# Nanobody design against a Burkholderia DUF2185 domain-containing protein

Target sequence: MATREWPFPDPQNVAVIADKRILQGQDWIAYVSHDRDDGMWQFHANRTEPLNENDASVVSLKNVTDIDSTVFALSNLPVGWHAWRSSRNSEWKTAENKDC

Starting nanobody, numbered sequentially along the chain: QVQLVESGGGLVQPGGSLRLSCAASGFTSSFFLVNWYRQVPGQGLEWVTSIASSGTTFYADSVKGRFTVSRDNPKSTVSLQMNSLKPEDTGVYYCMAFFSGDPLKPHWGQGTQVTVSS

This is the structural model for those sequences.
Amino acid sequence: MATREWPFPDPQNVAVIADKRILQGQDWIAYVSHDRDDGMWQFHANRTEPLNENDASVVSLKNVTDIDSTVFALSNLPVGWHAWRSSRNSEWKTAENKDC
Amino acid sequence: QVQLVESGGGLVQPGGSLRLSCAASGFTSSFFLVNWYRQVPGQGLEWVTSIASSGTTFYADSVKGRFTVSRDNPKSTVSLQMNSLKPEDTGVYYCMAFFSGDPLKPHWGQGTQVTVSS
Repeated sequence: MATREWPFPDPQNVAVIADKRILQGQDWIAYVSHDRDDGMWQFHANRTEPLNENDASVVSLKNVTDIDSTVFALSNLPVGWHAWRSSRNSEWKTAENKDC
Repeated sequence: QVQLVESGGGLVQPGGSLRLSCAASGFTSSFFLVNWYRQVPGQGLEWVTSIASSGTTFYADSVKGRFTVSRDNPKSTVSLQMNSLKPEDTGVYYCMAFFSGDPLKPHWGQGTQVTVSS
């Protein structure tokens, strides 16, 4: 029986920022950033308004992957890049985030 | 203009202790998330520990059990107690914070040197 290897370069327990709607099971992950200056991961729901402190929570990266394993496809997303998709079942689109 | 200032670094022998502080000046916004990173000579930046506004703490495996991060809410400071220090802990320690008013914008301190040498 093979033990699955953690595919992110970040430790499983690193702190990440995630939209509370995702954490509460009320929405899906629509946008991910891997920030250039600090290497922070951010996981955003499908929102039309800017995320603020009341909408976000801090959890481990492992918590996010346990909630939505489709983010494993982004384990090689370089710092300074971001990813988005139009639905939970859509393939991720990725690009370098010029704003970072 | 929020400014972060680290303090408490210095030279210590292996097995010793240091207590680092990260204090915000300028705006009076509360911390949303505070991270400690270290830059080890000849290597890139390494995540060490985090503390969230909820009080939840996160530790890299290399420091778990030896380092303790905490908040002093009345003083708007975060402290990093470092015990059982090893030569491999040597580096420049930076605090980085996200504040409640703009939780997606990081703010960095200037760093404080920690040297663990026998």

All structures and effects on binding described here were computed, not measured.

## 1. Leu104Asp

Leu104Asp, in CDR3 of the nanobody, was predicted to bind much more weakly. The leucine had rested against the target's Ile17, Gln42 and Leu51, and the mutant could not be placed reliably. Burying a carboxylate in this largely nonpolar patch probably cost too much desolvation.

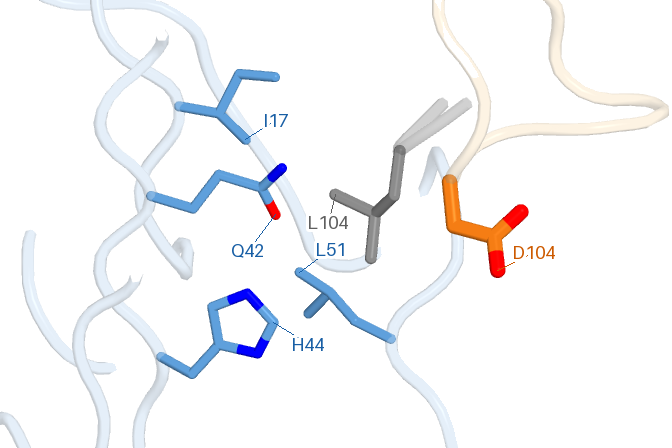
Leu104Asp laid onto the earlier pose near target Ile17, Gln42 and Leu51, with the old side chain gray, the new one orange and target residues blue. The close-ups each come from a single predicted structure, whose polar contacts are dashed; a bond that most other predictions lack is treated as absent in the text.

## 2. Phe32Thr

Predicted affinity fell steeply with Phe32Thr in CDR1. The phenyl ring had covered the target's Ile17, Ala56, Ser57 and Val58, and without it no dependable binding mode emerged. Threonine was presumably too short and polar to span that surface.

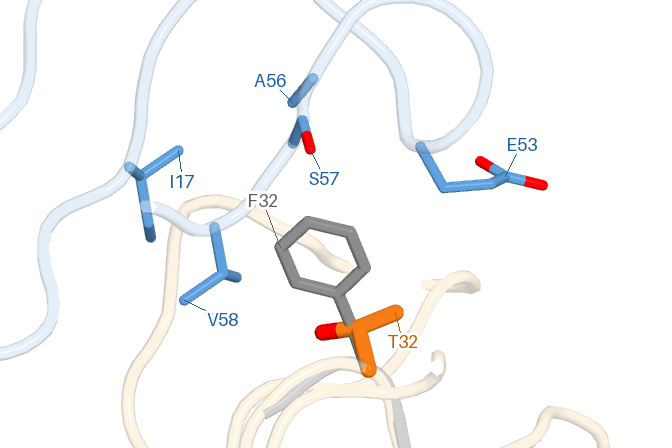
Phe32Thr overlaid on the earlier pose, with target Ile17, Ala56, Ser57 and Val58.

## 3. Phe98Trp

The CDR3 change Phe98Trp was expected to hurt binding. Like the phenylalanine, the indole lay against the target's Ile17 and Met40. Nearby, the nanobody's Tyr37 shifted its hydrogen bond from the backbone of target Asp38 to the side chain, and its Trp108 reached target Asp37. The larger ring may have nudged its neighbors without finding new partners itself.

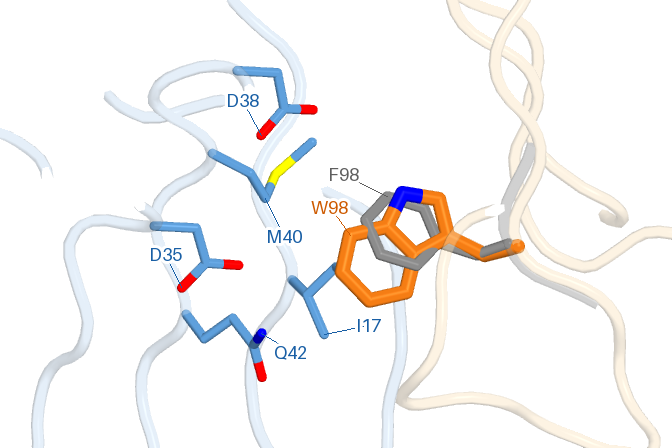
Phe98Trp with target Ile17, Asp38 and Met40.

## 4. Ala52Arg

Ala52Arg, in CDR2, sharply reduced predicted binding. The alanine's methyl group had sat against Val58 on a target strand, whereas the mutant's placement was uncertain. A long, charged side chain probably had no room at so close an approach.

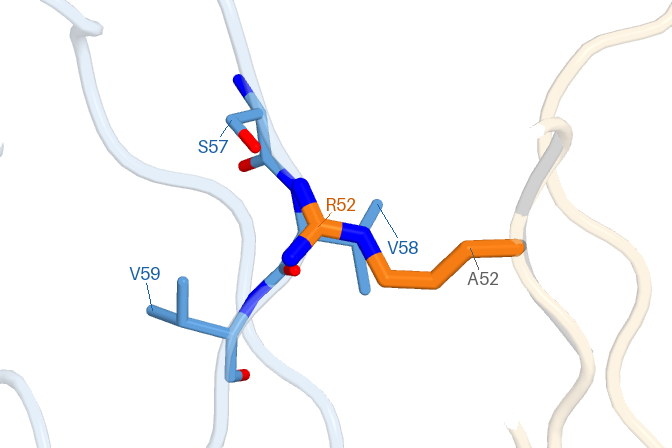
Ala52Arg superimposed on the earlier pose, beside target Ser57, Val58 and Val59.

## 5. Leu104His

With Leu104His, predicted affinity fell. The histidine hydrogen-bonded to the target's Gln42 and the backbone of Leu51, and still leaned on Leu51, but lost the leucine's contact with Ile17. The new bonds apparently did not repay the cost of fitting a rigid, polar ring here.

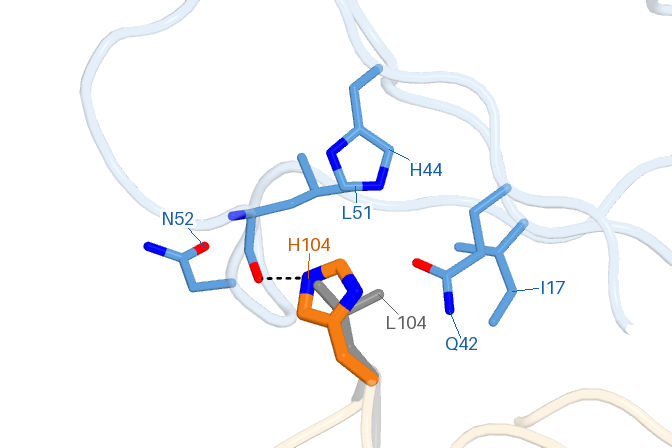
Leu104His among target Ile17, Gln42 and Leu51.

## 6. Leu104Thr

Leu104Thr was predicted to bind more tightly, and this mutant became the incumbent. Threonine kept the contacts with target Gln42 and Leu51 while giving up Ile17, so that loss alone was unlikely to explain the histidine result. A compact, neutral side chain may simply have fitted better, though the contacts did not show why.

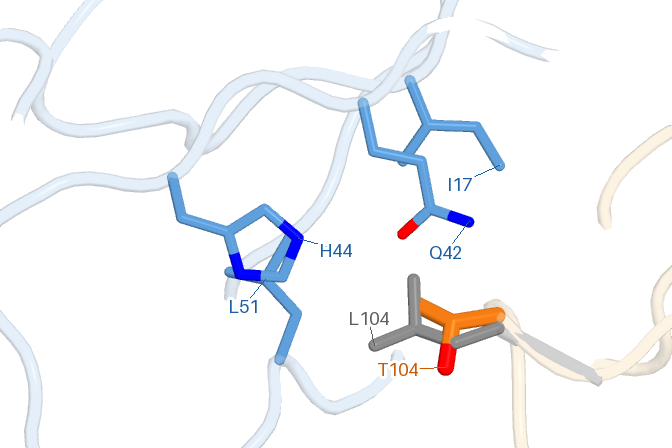
Leu104Thr with target Ile17, Gln42 and Leu51.

## 7. Ala52Leu

The Ala52Leu mutant was predicted to bind far more weakly than the incumbent. The alanine's contact with target Val58 gave way to an ill-defined complex. Since hydrophobic leucine fared as poorly as arginine, size seemed a likelier problem than charge.

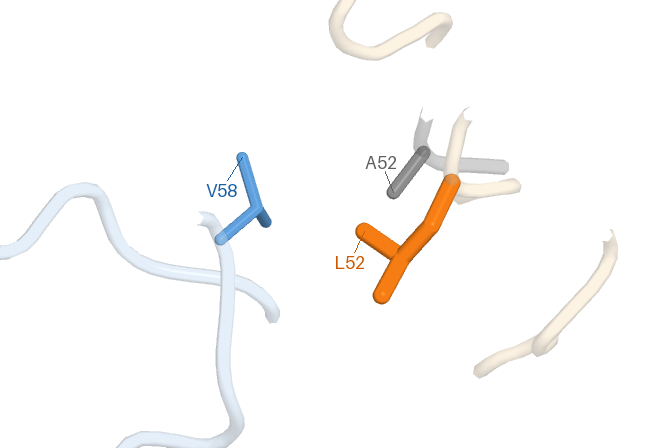
Ala52Leu next to target Val58.

## 8. Pro103Ile

Pro103Ile, in CDR3, improved predicted binding and was carried forward alongside Thr104. In the incumbent, the proline had touched only Asn52 of the target; isoleucine reached Glu53 too. The nanobody's Phe32 moved from target Ser57 to Glu53, its Gly101 backbone replaced Ser100 as Glu53's hydrogen-bond partner, and its Pro106 met target Asp38, while Thr104 left Gln42. Releasing proline's backbone constraint may have let CDR3 settle more closely against the target's loops.

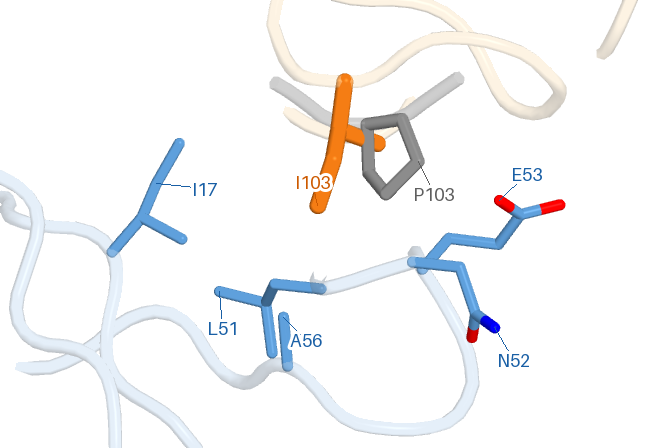
Pro103Ile beside target Leu51, Asn52 and Glu53.

## 9. Phe98Tyr

Predicted binding was essentially unchanged by Phe98Tyr, which was not kept. The phenylalanine now touched only target Met40; tyrosine added Ile17 and a hydrogen bond to Asp38, and the nanobody's Ile103 backbone bonded to target Gln42. Desolvating the hydroxyl may have canceled these gains.

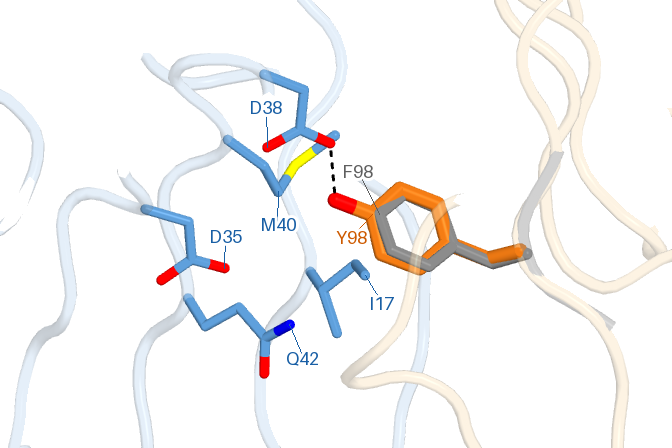
Tyrosine replacing Phe98, shown with target Ile17, Asp38, Met40 and Gln42.

## 10. Tyr59Phe

Tyr59Phe in CDR2 was expected neither to help nor to hurt, so the tyrosine stayed. Its backbone had hydrogen-bonded to target Asn13, which the phenylalanine only grazed. Neither that bond nor the hydroxyl appeared to contribute much.

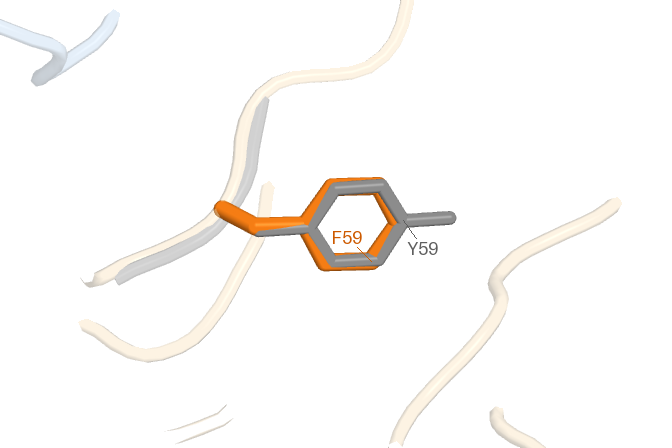
Tyr59Phe, with no target residue near enough to be drawn.

## 11. Phe58Arg

Predicted affinity dropped heavily with Phe58Arg in CDR2. The ring had lain across Ala15, Val58, Val59 and Ser60 on the target's strands. Arginine retained only Ala15 and Val59, although the nanobody's Leu33 also reached Ala15. The likely penalty was an unpaired charge on a mostly hydrophobic surface.

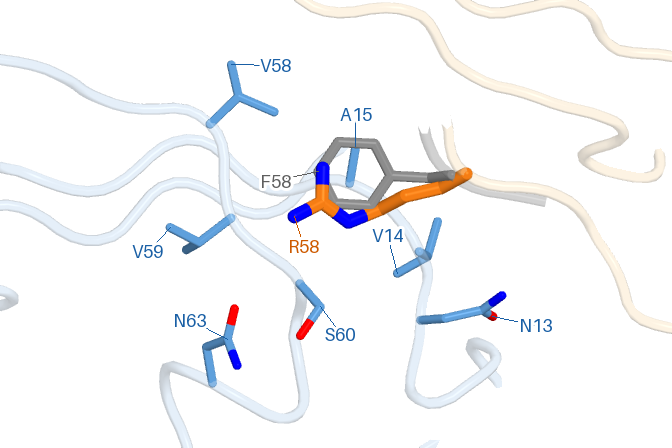
Phe58Arg over target Ala15, Val58, Val59 and Ser60.

## 12. Phe32His

Phe32His was expected to hurt binding severely. Phenylalanine had contacted the target's Ile17, Glu53, Ala56 and Val58, but histidine merely brushed the last two. Aromaticity alone was evidently insufficient, suggesting that the site needed a large nonpolar face.

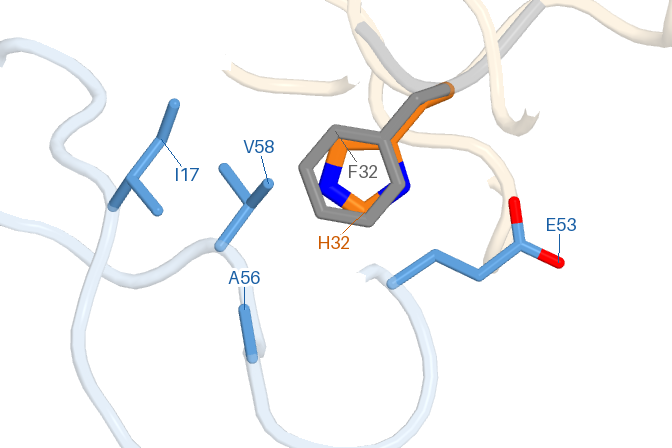
Phe32His with target Ile17, Glu53, Ala56 and Val58.

## 13. Phe98Lys

Phe98Lys raised predicted affinity and joined Ile103 and Thr104 in the incumbent. The ring's contact with target Met40 was exchanged for a salt bridge to Asp38, and the nanobody's Thr104 regained target Gln42. Unlike the arginine at position 58, this charge had a partner. Pairing with Asp38 probably offered more than tyrosine's neutral hydrogen bond or tryptophan's bulk.

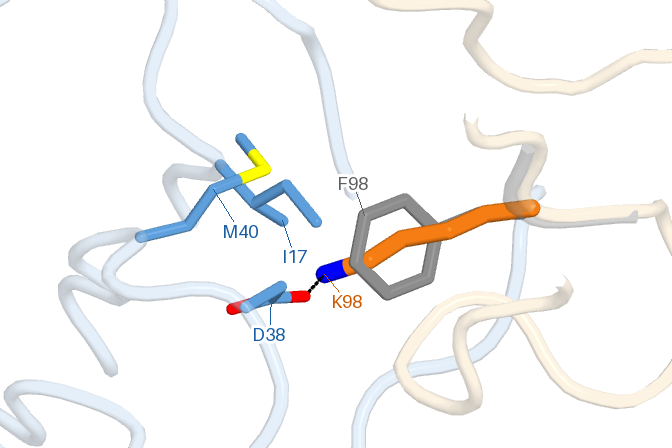
Phe98Lys near target Ile17, Asp38 and Met40.

## 14. Asn35Tyr

Asn35Tyr, in CDR1, reduced predicted binding. The asparagine had scarcely reached target Met40, whereas tyrosine pressed against it and hydrogen-bonded to the backbone of target Ala15. However, the nanobody's Leu33 lost its own contact with Met40, so the ring may have crowded a space that was already adequately filled.

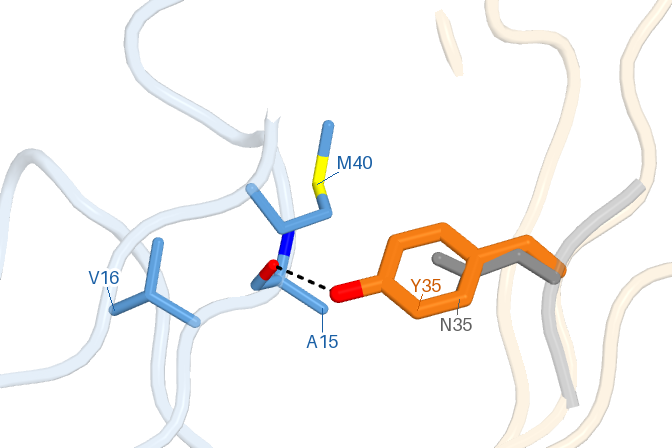
Asn35Tyr with target Ala15, Val16 and Met40.

## 15. Tyr59Phe with Lys98 present

Repeated on the newer incumbent, Tyr59Phe left predicted affinity about the same and was not adopted. This time the backbone hydrogen bond to target Asn13 survived. The similar outcome with and without that bond suggested a peripheral role for this position.

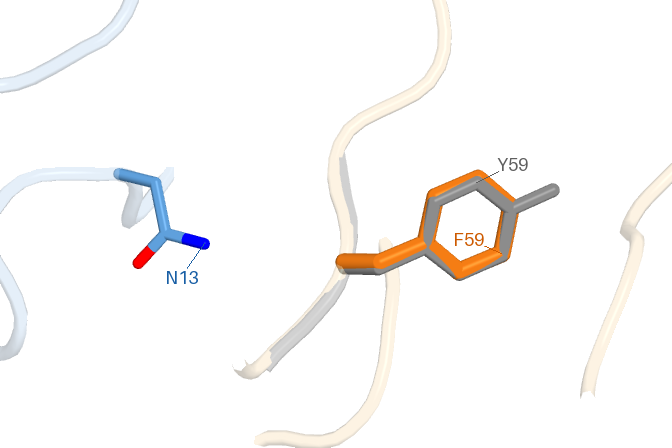
Tyr59Phe beside target Asn13.

## 16. Gly101Glu

The CDR3 change Gly101Glu had no appreciable effect on predicted binding, and glycine was retained. Its backbone hydrogen bond to target Glu53 disappeared, and the glutamate made only glancing contact there. The nanobody's Ser100 bonded to Glu53 instead, which may have compensated.

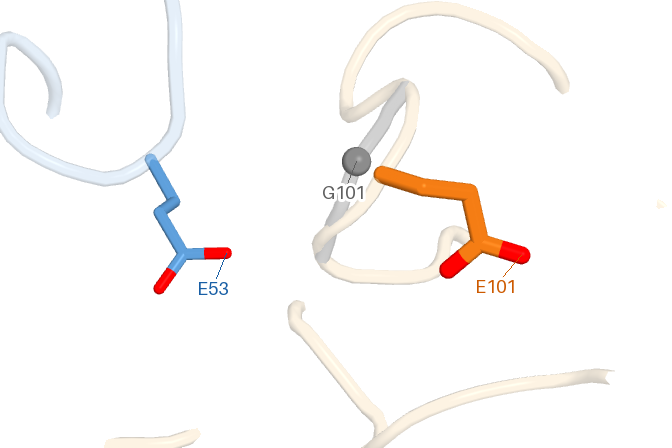
Gly101Glu alongside target Glu53.

## 17. Phe58Leu

Phe58Leu was predicted to bind about as tightly as the incumbent, which stood. Leucine held the target's Ala15 and Ser60 but not Val58 or Val59. In the nanobody, Asp61 gained a hydrogen bond to target Asn13, while Trp47 lost target Pro11. Set against the arginine result, this suggested that hydrophobicity mattered more here than the ring's full reach.

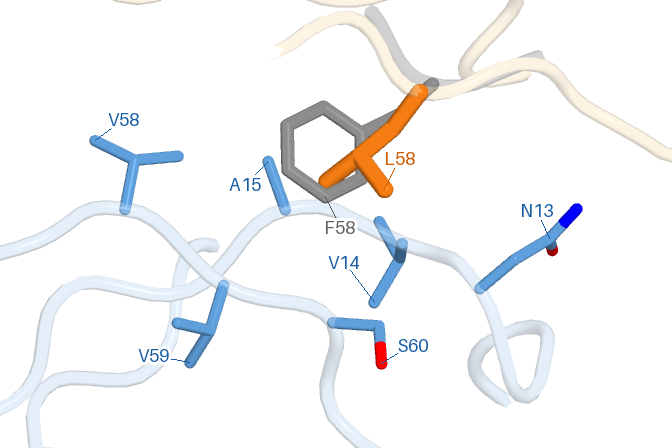
Phe58Leu with target Asn13, Ala15, Val58, Val59 and Ser60.

## 18. Phe32Leu

Phe32Leu lowered predicted affinity. Leucine kept the target's Ile17 and Val58 but fell short of Glu53 and Ala56. The nanobody's Leu33 picked up Ile17, yet its Gly101 lost the backbone bond to Glu53. The penalty was milder than with threonine or histidine, consistent with a site that needed both hydrophobicity and breadth.

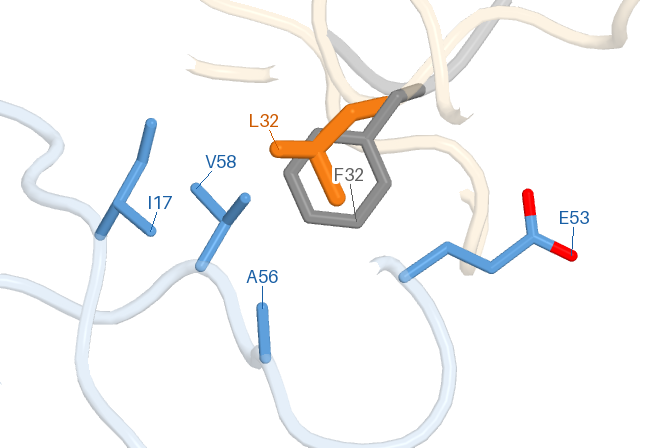
Phe32Leu against target Ile17, Glu53, Ala56 and Val58.

## 19. Leu33Met

Predicted binding held roughly steady with Leu33Met in CDR1, and leucine remained. Methionine preserved the contacts with target Met40 and Val58 and added Ile17. Its greater flexibility may have offset the extra reach.

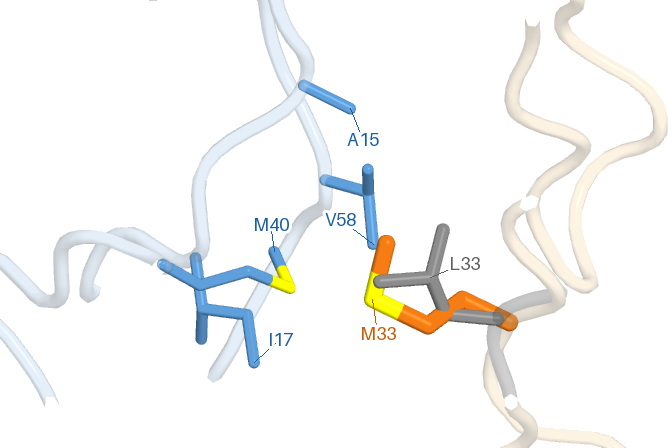
Leu33Met among target Ile17, Met40 and Val58.

## The final design

The best design carried Phe98Lys/Pro103Ile/Leu104Thr, all in CDR3. It was predicted to bind much more tightly than the starting nanobody, with a confidently modelled interface.

Final sequence: QVQLVESGGGLVQPGGSLRLSCAASGFTSSFFLVNWYRQVPGQGLEWVTSIASSGTTFYADSVKGRFTVSRDNPKSTVSLQMNSLKPEDTGVYYCMAKFSGDITKPHWGQGTQVTVSS

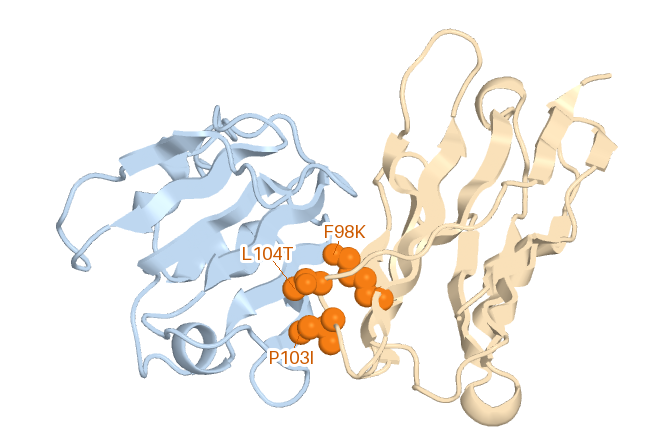
The whole final complex, with the target pale blue, the nanobody pale orange and the side chains that differ from the start as orange spheres.

## What this target wants from a binder

The predictions favored nonpolar cover for the target's strands around Ala15, Ile17, Ala56 and Val58. Binder position 32 did best with phenylalanine's broad face, position 58 accepted phenylalanine or leucine, and position 33 leucine or methionine. Position 52, close against target Val58, favored a small alanine.

Toward the target's loops, the predictions favored lysine at binder position 98 to pair with Asp38, isoleucine at 103 along Leu51, Asn52 and Glu53, and a compact threonine at 104 beside Gln42. The binder's framework also took part, with Trp47 against target Pro11, Asn13 and Val14, and Tyr37 and Trp108 at Asp38, though these were never varied. Binder positions 59 and 101 tolerated the changes tried.

The predictions argued against unpaired charge at binder positions 58 and 104, histidine at 104, smaller or more polar residues at 32, and extra bulk at 35, 52 or 98. Added hydrogen bonds did not by themselves raise predicted affinity; matching each side chain's size and charge to its surroundings appeared to matter more.